Tuning a minibinder against the Rv1364c STAS domain

The target, the STAS domain of Mycobacterium tuberculosis Rv1364c: IDSEFVSLVESGRIVVRGDVDSTTAATLDRQIAVESRSGIAPVTIDLSAVTHLGSAGVGALAAACDRARKQGTECVLVAPPGSPAHHVLSLVQLPVVGADTEDIFAQE

The starting 63-residue minibinder: MSEEELDEELRELLREDPGIPPEELKEILRRAIPRSEWTEEQKRRRKRLFRLIEEVEEEERRR

Modelled complex:
Amino acid sequence: IDSEFVSLVESGRIVVRGDVDSTTAATLDRQIAVESRSGIAPVTIDLSAVTHLGSAGVGALAAACDRARKQGTECVLVAPPGSPAHHVLSLVQLPVVGADTEDIFAQE
Amino acid sequence: MSEEELDEELRELLREDPGIPPEELKEILRRAIPRSEWTEEQKRRRKRLFRLIEEVEEEERRR
Repeated sequence: IDSEFVSLVESGRIVVRGDVDSTTAATLDRQIAVESRSGIAPVTIDLSAVTHLGSAGVGALAAACDRARKQGTECVLVAPPGSPAHHVLSLVQLPVVGADTEDIFAQE
Repeated sequence: MSEEELDEELRELLREDPGIPPEELKEILRRAIPRSEWTEEQKRRRKRLFRLIEEVEEEERRR
């Protein structure tokens, strides 16, 4: 999968770009389900390049988390603190990991 | 940011049109938000989140 909105950068890691709203949420939901095999395989969703996260996007991301939980796997949402996605995910209390937390240990 | 500002941003998200129906968002968030151990403050914020979703849901029914 590779497009301006969603791309697979490595096994289990999806990068999302631009607006995640009612016009794009179904595409995102479908691509996550494919890569994670509907929650059977863990997935990391990199939201650092998201410019707007709307309610439909929250729904798609929450559905991905729910599928992973049901299967006993992880769906990790990554967004830098201060980014639009991080802010919205914090408002709705979906766990989000700041890229700085993992990158600090890996990058020094 | 004050709680009032957070509430207003949350209401703006919930009123987005077109967007996910508030009823549907409420259900998926109930399942997706972890049951992990939460501080009392986090629990209070969670209850307020769902209360705000219900308020927007009720507003939409009145239209």

The site spans the target's helical stretches Ser55 to Lys70 and His87 to Val92, plus its loop residues Ser22, His52 to Gly54 and Gln93 to Pro95. Below, residues belong to the binder unless marked as the target's.

All structures and binding changes here are computed, not measured. Each trial mutates the parent sequence, the best design so far, which stays unchanged unless mutations are carried forward.

Trial 1 changes Met1 to Asn. Met1 rests against target His87. What is the net effect on binding?

Prediction: Essentially none. Asn1 only grazes target His87, suggesting that this terminal contact matters little.

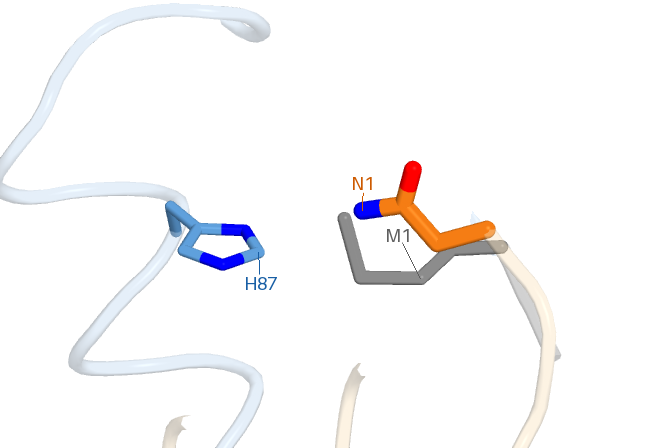
Met1 to Asn, with the old side chain gray, the new one orange and target His87 blue. The close-ups each come from a single predicted structure, whose polar contacts are dashed; some don't hold up in repeat predictions, and the text doesn't count them.

Trial 2 changes Ile28 to Tyr, Ile33 to His and Arg35 to Glu. Ile28, in helix 2, meets target Ala62, Ala63 and Asp66. In the following loop, Ile33 touches target Gln93 and Arg35 has no steady partner. Does this variant retain less affinity?

Prediction: Yes, far less. Tyr28 keeps only target Ala63, while His33 hydrogen-bonds to target Gln93's backbone and touches target Pro95. Tyrosine may fit poorly, but no mutation is isolated.

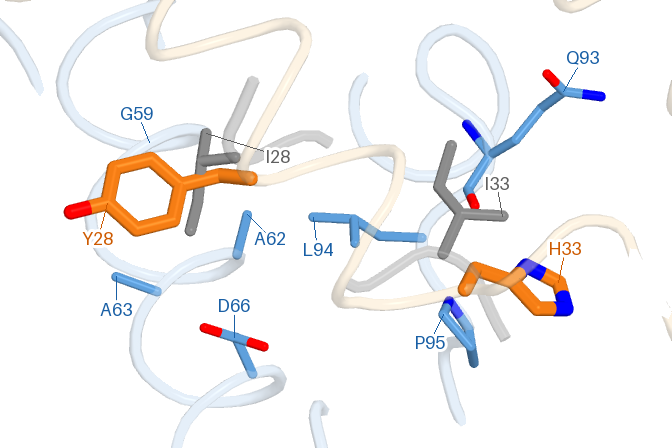
Ile28 to Tyr and Ile33 to His, with target Ala63, Gln93 and Pro95.

Trial 3 changes Leu13 to Glu, Leu29 to Ile and Arg31 to Ala. Leu13, in helix 1, covers target Gly54, Ser55 and Val88. In helix 2, Leu29 meets target Val92 and Leu94, and Arg31 salt-bridges target Asp66. Can I order this without losing binding?

Prediction: No, binding likely drops sharply. No reliable bound arrangement emerges. Burying a charge at position 13 is one plausible cause.

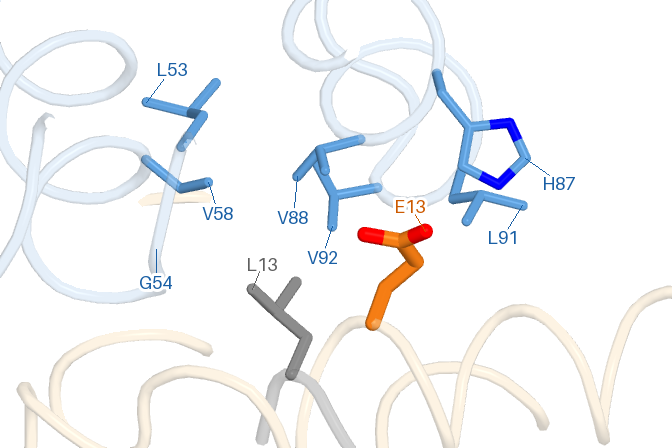
Leu13 to Glu, with target Gly54, Val58 and Val88.

Trial 4 changes Ile33 to Leu, Thr39 to Ser and Arg46 to Ser. Ile33 contacts target Gln93, which Arg46 in helix 3 merely brushes; loop residue Thr39 has no steady partner. What is the net effect?

Prediction: Probably a loss in binding. Leu33 adds target Leu94 and Ser46's backbone hydrogen-bonds to target Gln93, but Glu16 loses its bond to target His52, perhaps offsetting those gains.

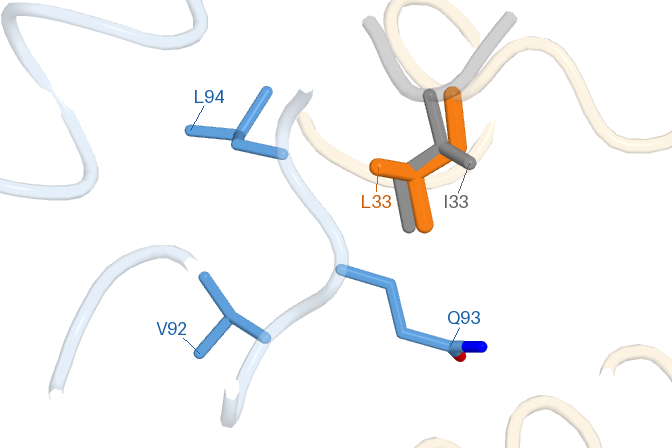
Ile33 to Leu, with target Gln93 and Leu94.

Trial 5 changes Ile20 to Met, Ile28 to Arg and Trp38 to Phe. Loop residue Ile20 touches target Ser55 and Ala56, Ile28 meets target Ala62, Ala63 and Asp66, and loop residue Trp38 touches target Gln93. Is less affinity retained?

Prediction: No, it holds slightly more, and all three mutations carry forward. Met20 and Arg28 reach target Gly59, with Arg28 hydrogen-bonding to its backbone; Phe38 makes no steady contact. Long, flexible side chains may suit the backbone that glycine leaves exposed.

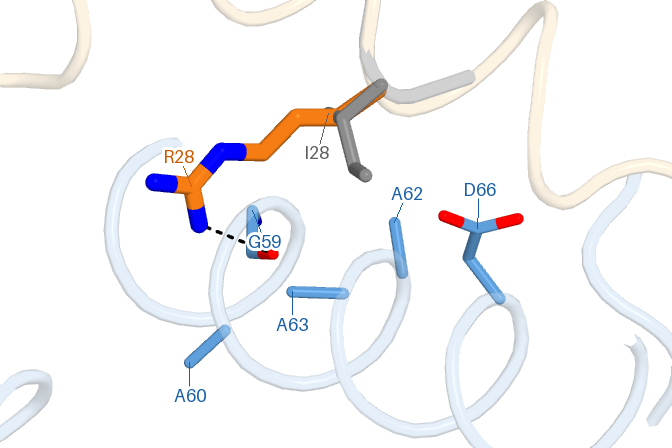
Ile28 to Arg, with target Gly59, Ala63 and Asp66.

Trial 6 changes Glu16 to Gly, Arg46 to Ala and Leu49 to Met. Loop residue Glu16 hydrogen-bonds to target His52 and Ser55, Arg46 brushes target Gln93, and Leu49 in helix 3 meets target Val92. Can I order this without losing binding?

Prediction: Yes, binding should hold steady. Gly16 loses contact and Met49 keeps target Val92. New hydrogen bonds, from Asp17 to target Ser22 and from Ala46's backbone to target Gln93, may compensate.

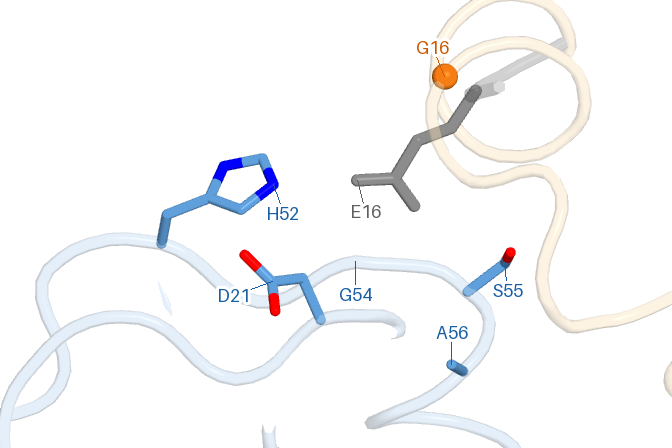
Glu16 to Gly, with target His52 and Ser55.

Trial 7 changes Glu9 to Ile, Leu10 to Asp and Ile33 to Met. In helix 1, Glu9 hydrogen-bonds to target His87 and Leu10 meets target Leu91; Ile33 touches target Gln93. How does binding change overall?

Prediction: A large loss. Asp10 takes over the bond to target His87, and Met33 shifts to target Pro95. Placing a charge against nonpolar target Leu91 may contribute.

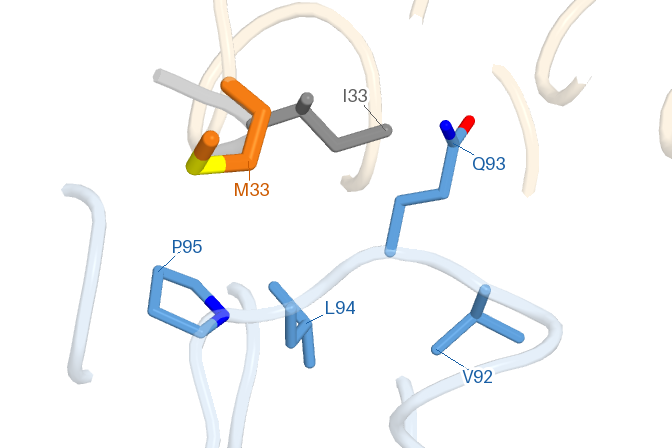
Ile33 to Met, with target Gln93 and Pro95.

Trial 8 changes Gln42 to Lys in helix 3. In the parent sequence, Gln42 scarcely reaches target Gln93. Does the variant retain less affinity?

Prediction: No, slightly more, and Lys42 carries forward. Its backbone hydrogen-bonds to target Gln93, so the benefit may come from helix positioning.

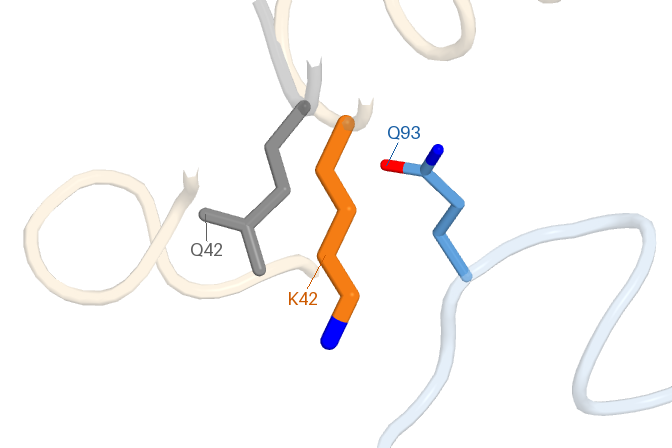
Gln42 to Lys, with target Gln93.

Trial 9 changes Ile33 to Val, Arg46 to Ser and Leu49 to Met. Ile33 contacts target Gln93, Arg46 skims it, and Leu49 meets target Val92. Can I order this without sacrificing binding?

Prediction: Yes, binding should improve, and all three carry forward. Val33 settles against target Pro95, Pro34 moves to target Arg69, Ser46 hydrogen-bonds to target Gln93, and Met49 keeps target Val92. Smaller side chains at 33 and 46 may seat this region better, though neither is isolated.

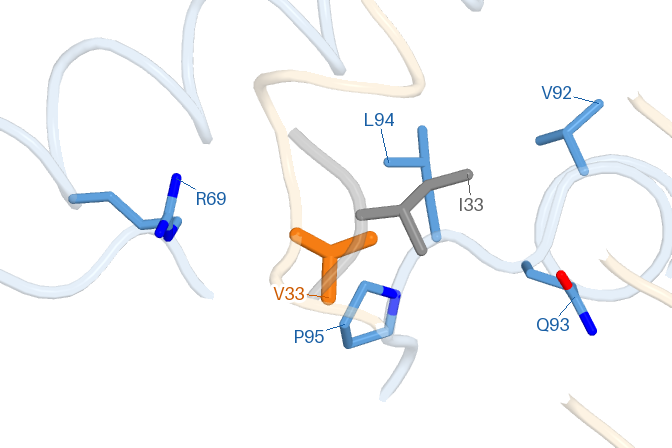
Ile33 to Val, with target Arg69, Gln93 and Pro95.

Trial 10 changes Leu13 to Val, Met20 to Ile and Ser46 to Arg. Leu13 covers target Gly54, Ser55 and Val88, Met20 meets target Ser55 and Gly59, and Ser46 bonds to target Gln93. What is the net effect?

Prediction: A large loss in binding. Val13 reaches only target Val88, and positions 20 and 46 lose their hydrogen bonds. Each could contribute.

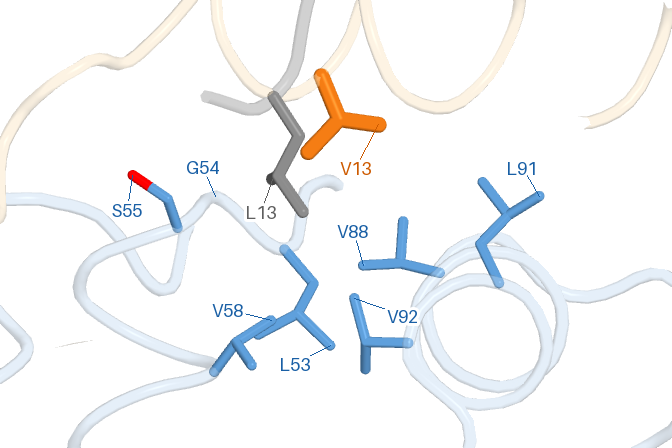
Leu13 to Val, with target Gly54, Ser55 and Val88.

Trial 11 changes Leu13 to Trp, replacing the side chain against target Gly54, Ser55 and Val88. Is less affinity retained than in the parent sequence?

Prediction: Yes, less. Trp13 adds target Val58 and Val92 and hydrogen-bonds to target Leu53's backbone, yet Met1, Leu6 and Glu9 lose packing contacts. The bulky ring may displace helix 1.

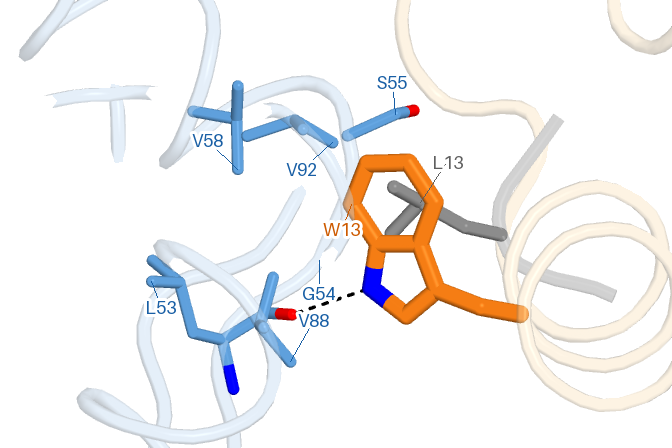
Leu13 to Trp, with target Leu53, Val58, Val88 and Val92.

Trial 12 changes Glu16 to Asp, Met20 to Ile and Phe38 to Trp. Glu16 bonds to target His52 and Ser55, Met20 meets target Ser55 and Gly59, and Phe38 now touches target Gln93. Can I order this without losing binding?

Prediction: No, binding likely drops. Trp38 keeps its contact, but neither Asp16 nor Ile20 hydrogen-bonds to target Ser55. Ser46's bond also disappears, and these losses may add up.

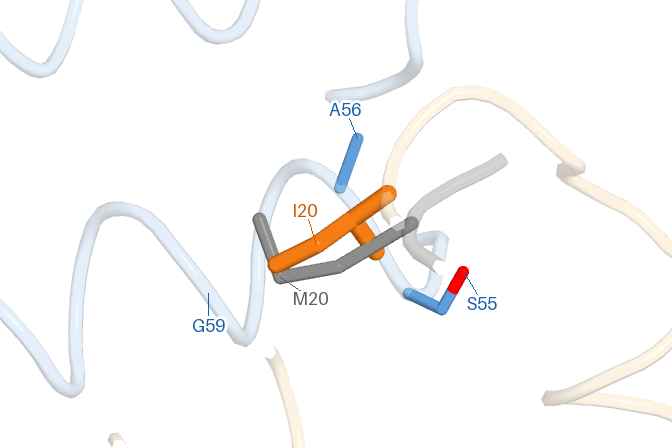
Met20 to Ile, with target Ser55, Ala56 and Gly59.

Trial 13 changes Glu9 to Met. Glu9 hydrogen-bonds to target His87 and leans on target Leu91. What is the net effect on binding?

Prediction: Little or none. Met9 keeps only target Leu91, so the hydrogen bond seems dispensable.

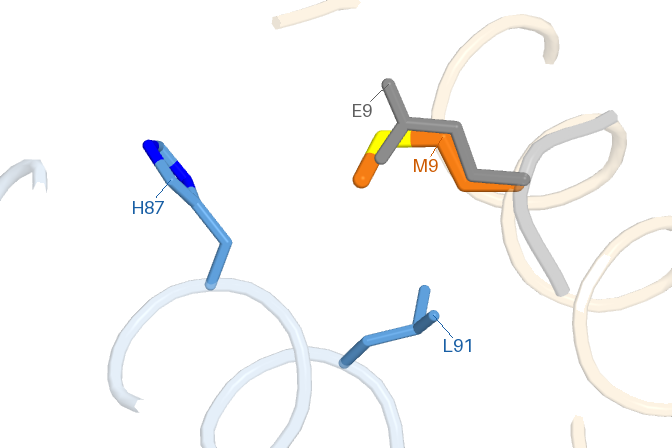
Glu9 to Met, with target His87 and Leu91.

Trial 14 changes Pro34 to Asp. This loop proline rests against target Arg69. Does the variant retain less affinity?

Prediction: Yes, far less, with no dependable placement on the target. Although aspartate could pair with arginine, proline's rigidity may be needed to shape the loop.

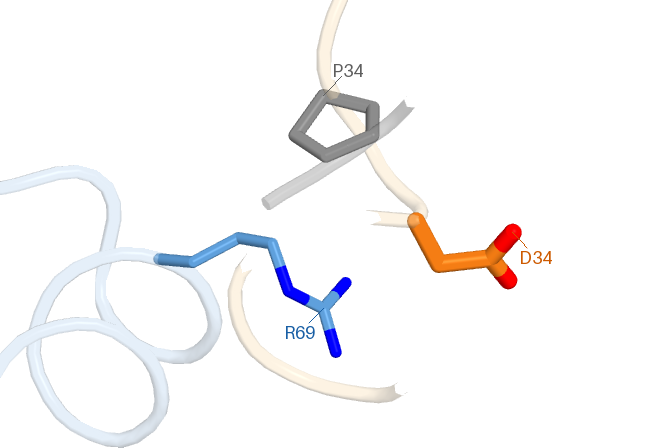
Pro34 to Asp, with target Arg69.

Trial 15 changes Val33 to Tyr. Val33 sits against target Pro95. Can I order this without giving up binding?

Prediction: No, binding likely slips slightly. Tyr33 still touches target Pro95, so the contacts do not explain the decline.

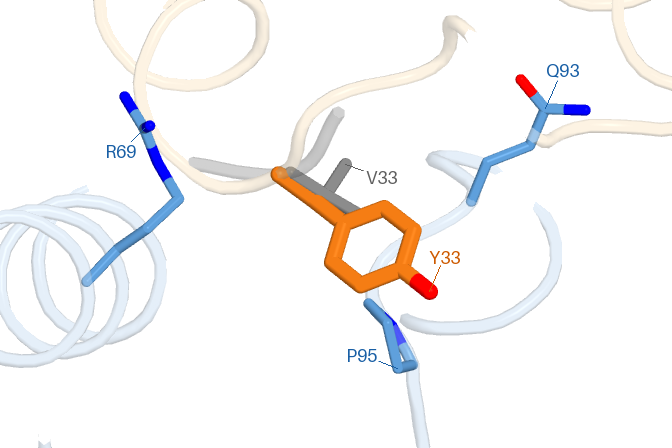
Val33 to Tyr, with target Arg69, Gln93 and Pro95.

Trial 16 changes Arg35 to Tyr. In the parent sequence, Arg35 hydrogen-bonds to target Gln93. How does binding change overall?

Prediction: It stays about the same. Tyr35 only brushes target Val92 and Gln93, suggesting that the lost bond contributes little.

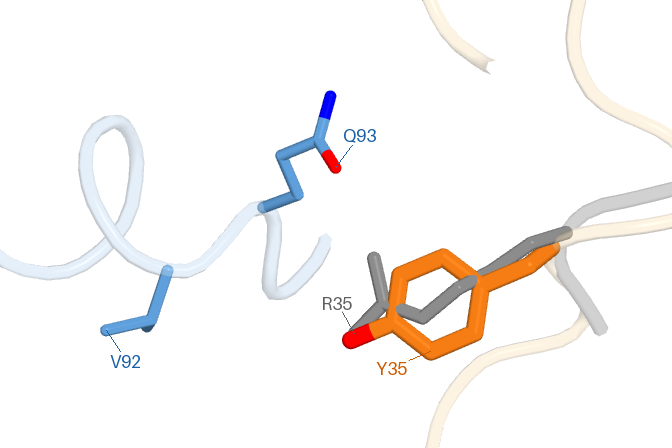
Arg35 to Tyr, with target Val92 and Gln93.

Trial 17 changes Arg31 to Lys. Arg31 salt-bridges target Asp66, bonds through its backbone to target Arg69, and lies near like-charged target Lys70. Is less affinity retained?

Prediction: No, about the same. Lys31 loses the salt bridge but keeps the packing and backbone bond, which may suffice.

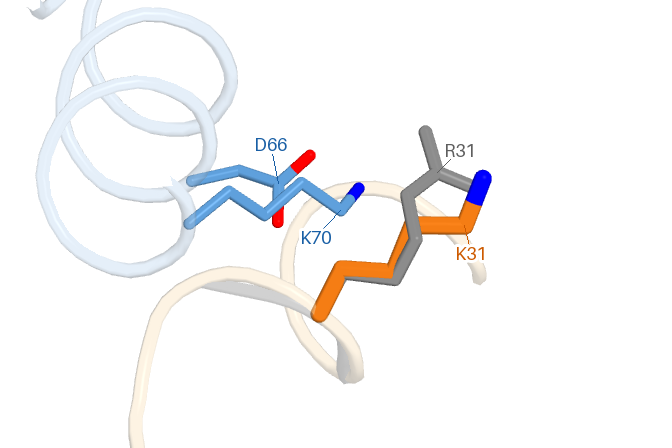
Arg31 to Lys, with target Asp66 and Lys70.

The best design comes from trial 9 and is predicted to bind far better than the start, with a confidently modelled interface. Its mutations give it Met20, Arg28, Val33, Phe38, Lys42, Ser46 and Met49.

Final sequence: MSEEELDEELRELLREDPGMPPEELKERLRRAVPRSEFTEEKKRRSKRMFRLIEEVEEEERRR

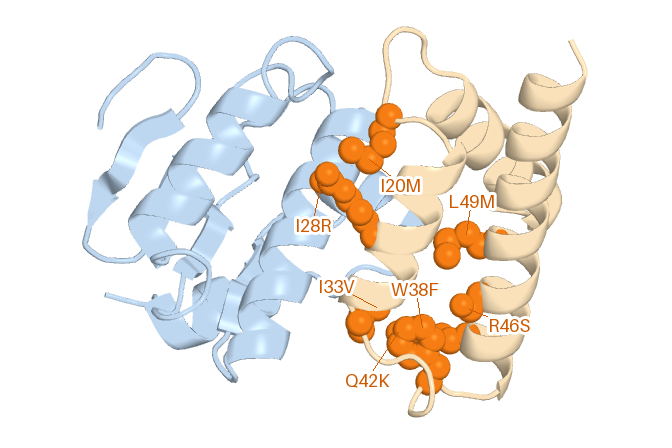
The final complex, with the target pale blue, the binder pale orange and mutated side chains as orange spheres.

The predictions favor medium-sized nonpolar side chains over target Val58, Val88, Leu91, Val92 and Leu94, supplied by leucines 6, 10, 13, 25 and 29 and Met49. Nearby, the favored design has Glu16 and Met20 hydrogen-bonding to target Ser55, with long Met20 and Arg28 reaching target Gly59. Compact Val33 and rigid Pro34 meet target Pro95 and Arg69, while small, polar Ser46 and the Lys42 backbone engage target Gln93. Among the retained mutations, only Lys42 shows its predicted benefit alone.

Positions 1, 9, 31 and 35 tolerate the single mutations tried. The predictions argue against replacing Leu13 or Pro34 and, more tentatively, against bulk at 33, isoleucine at 20 or a negative charge at 10.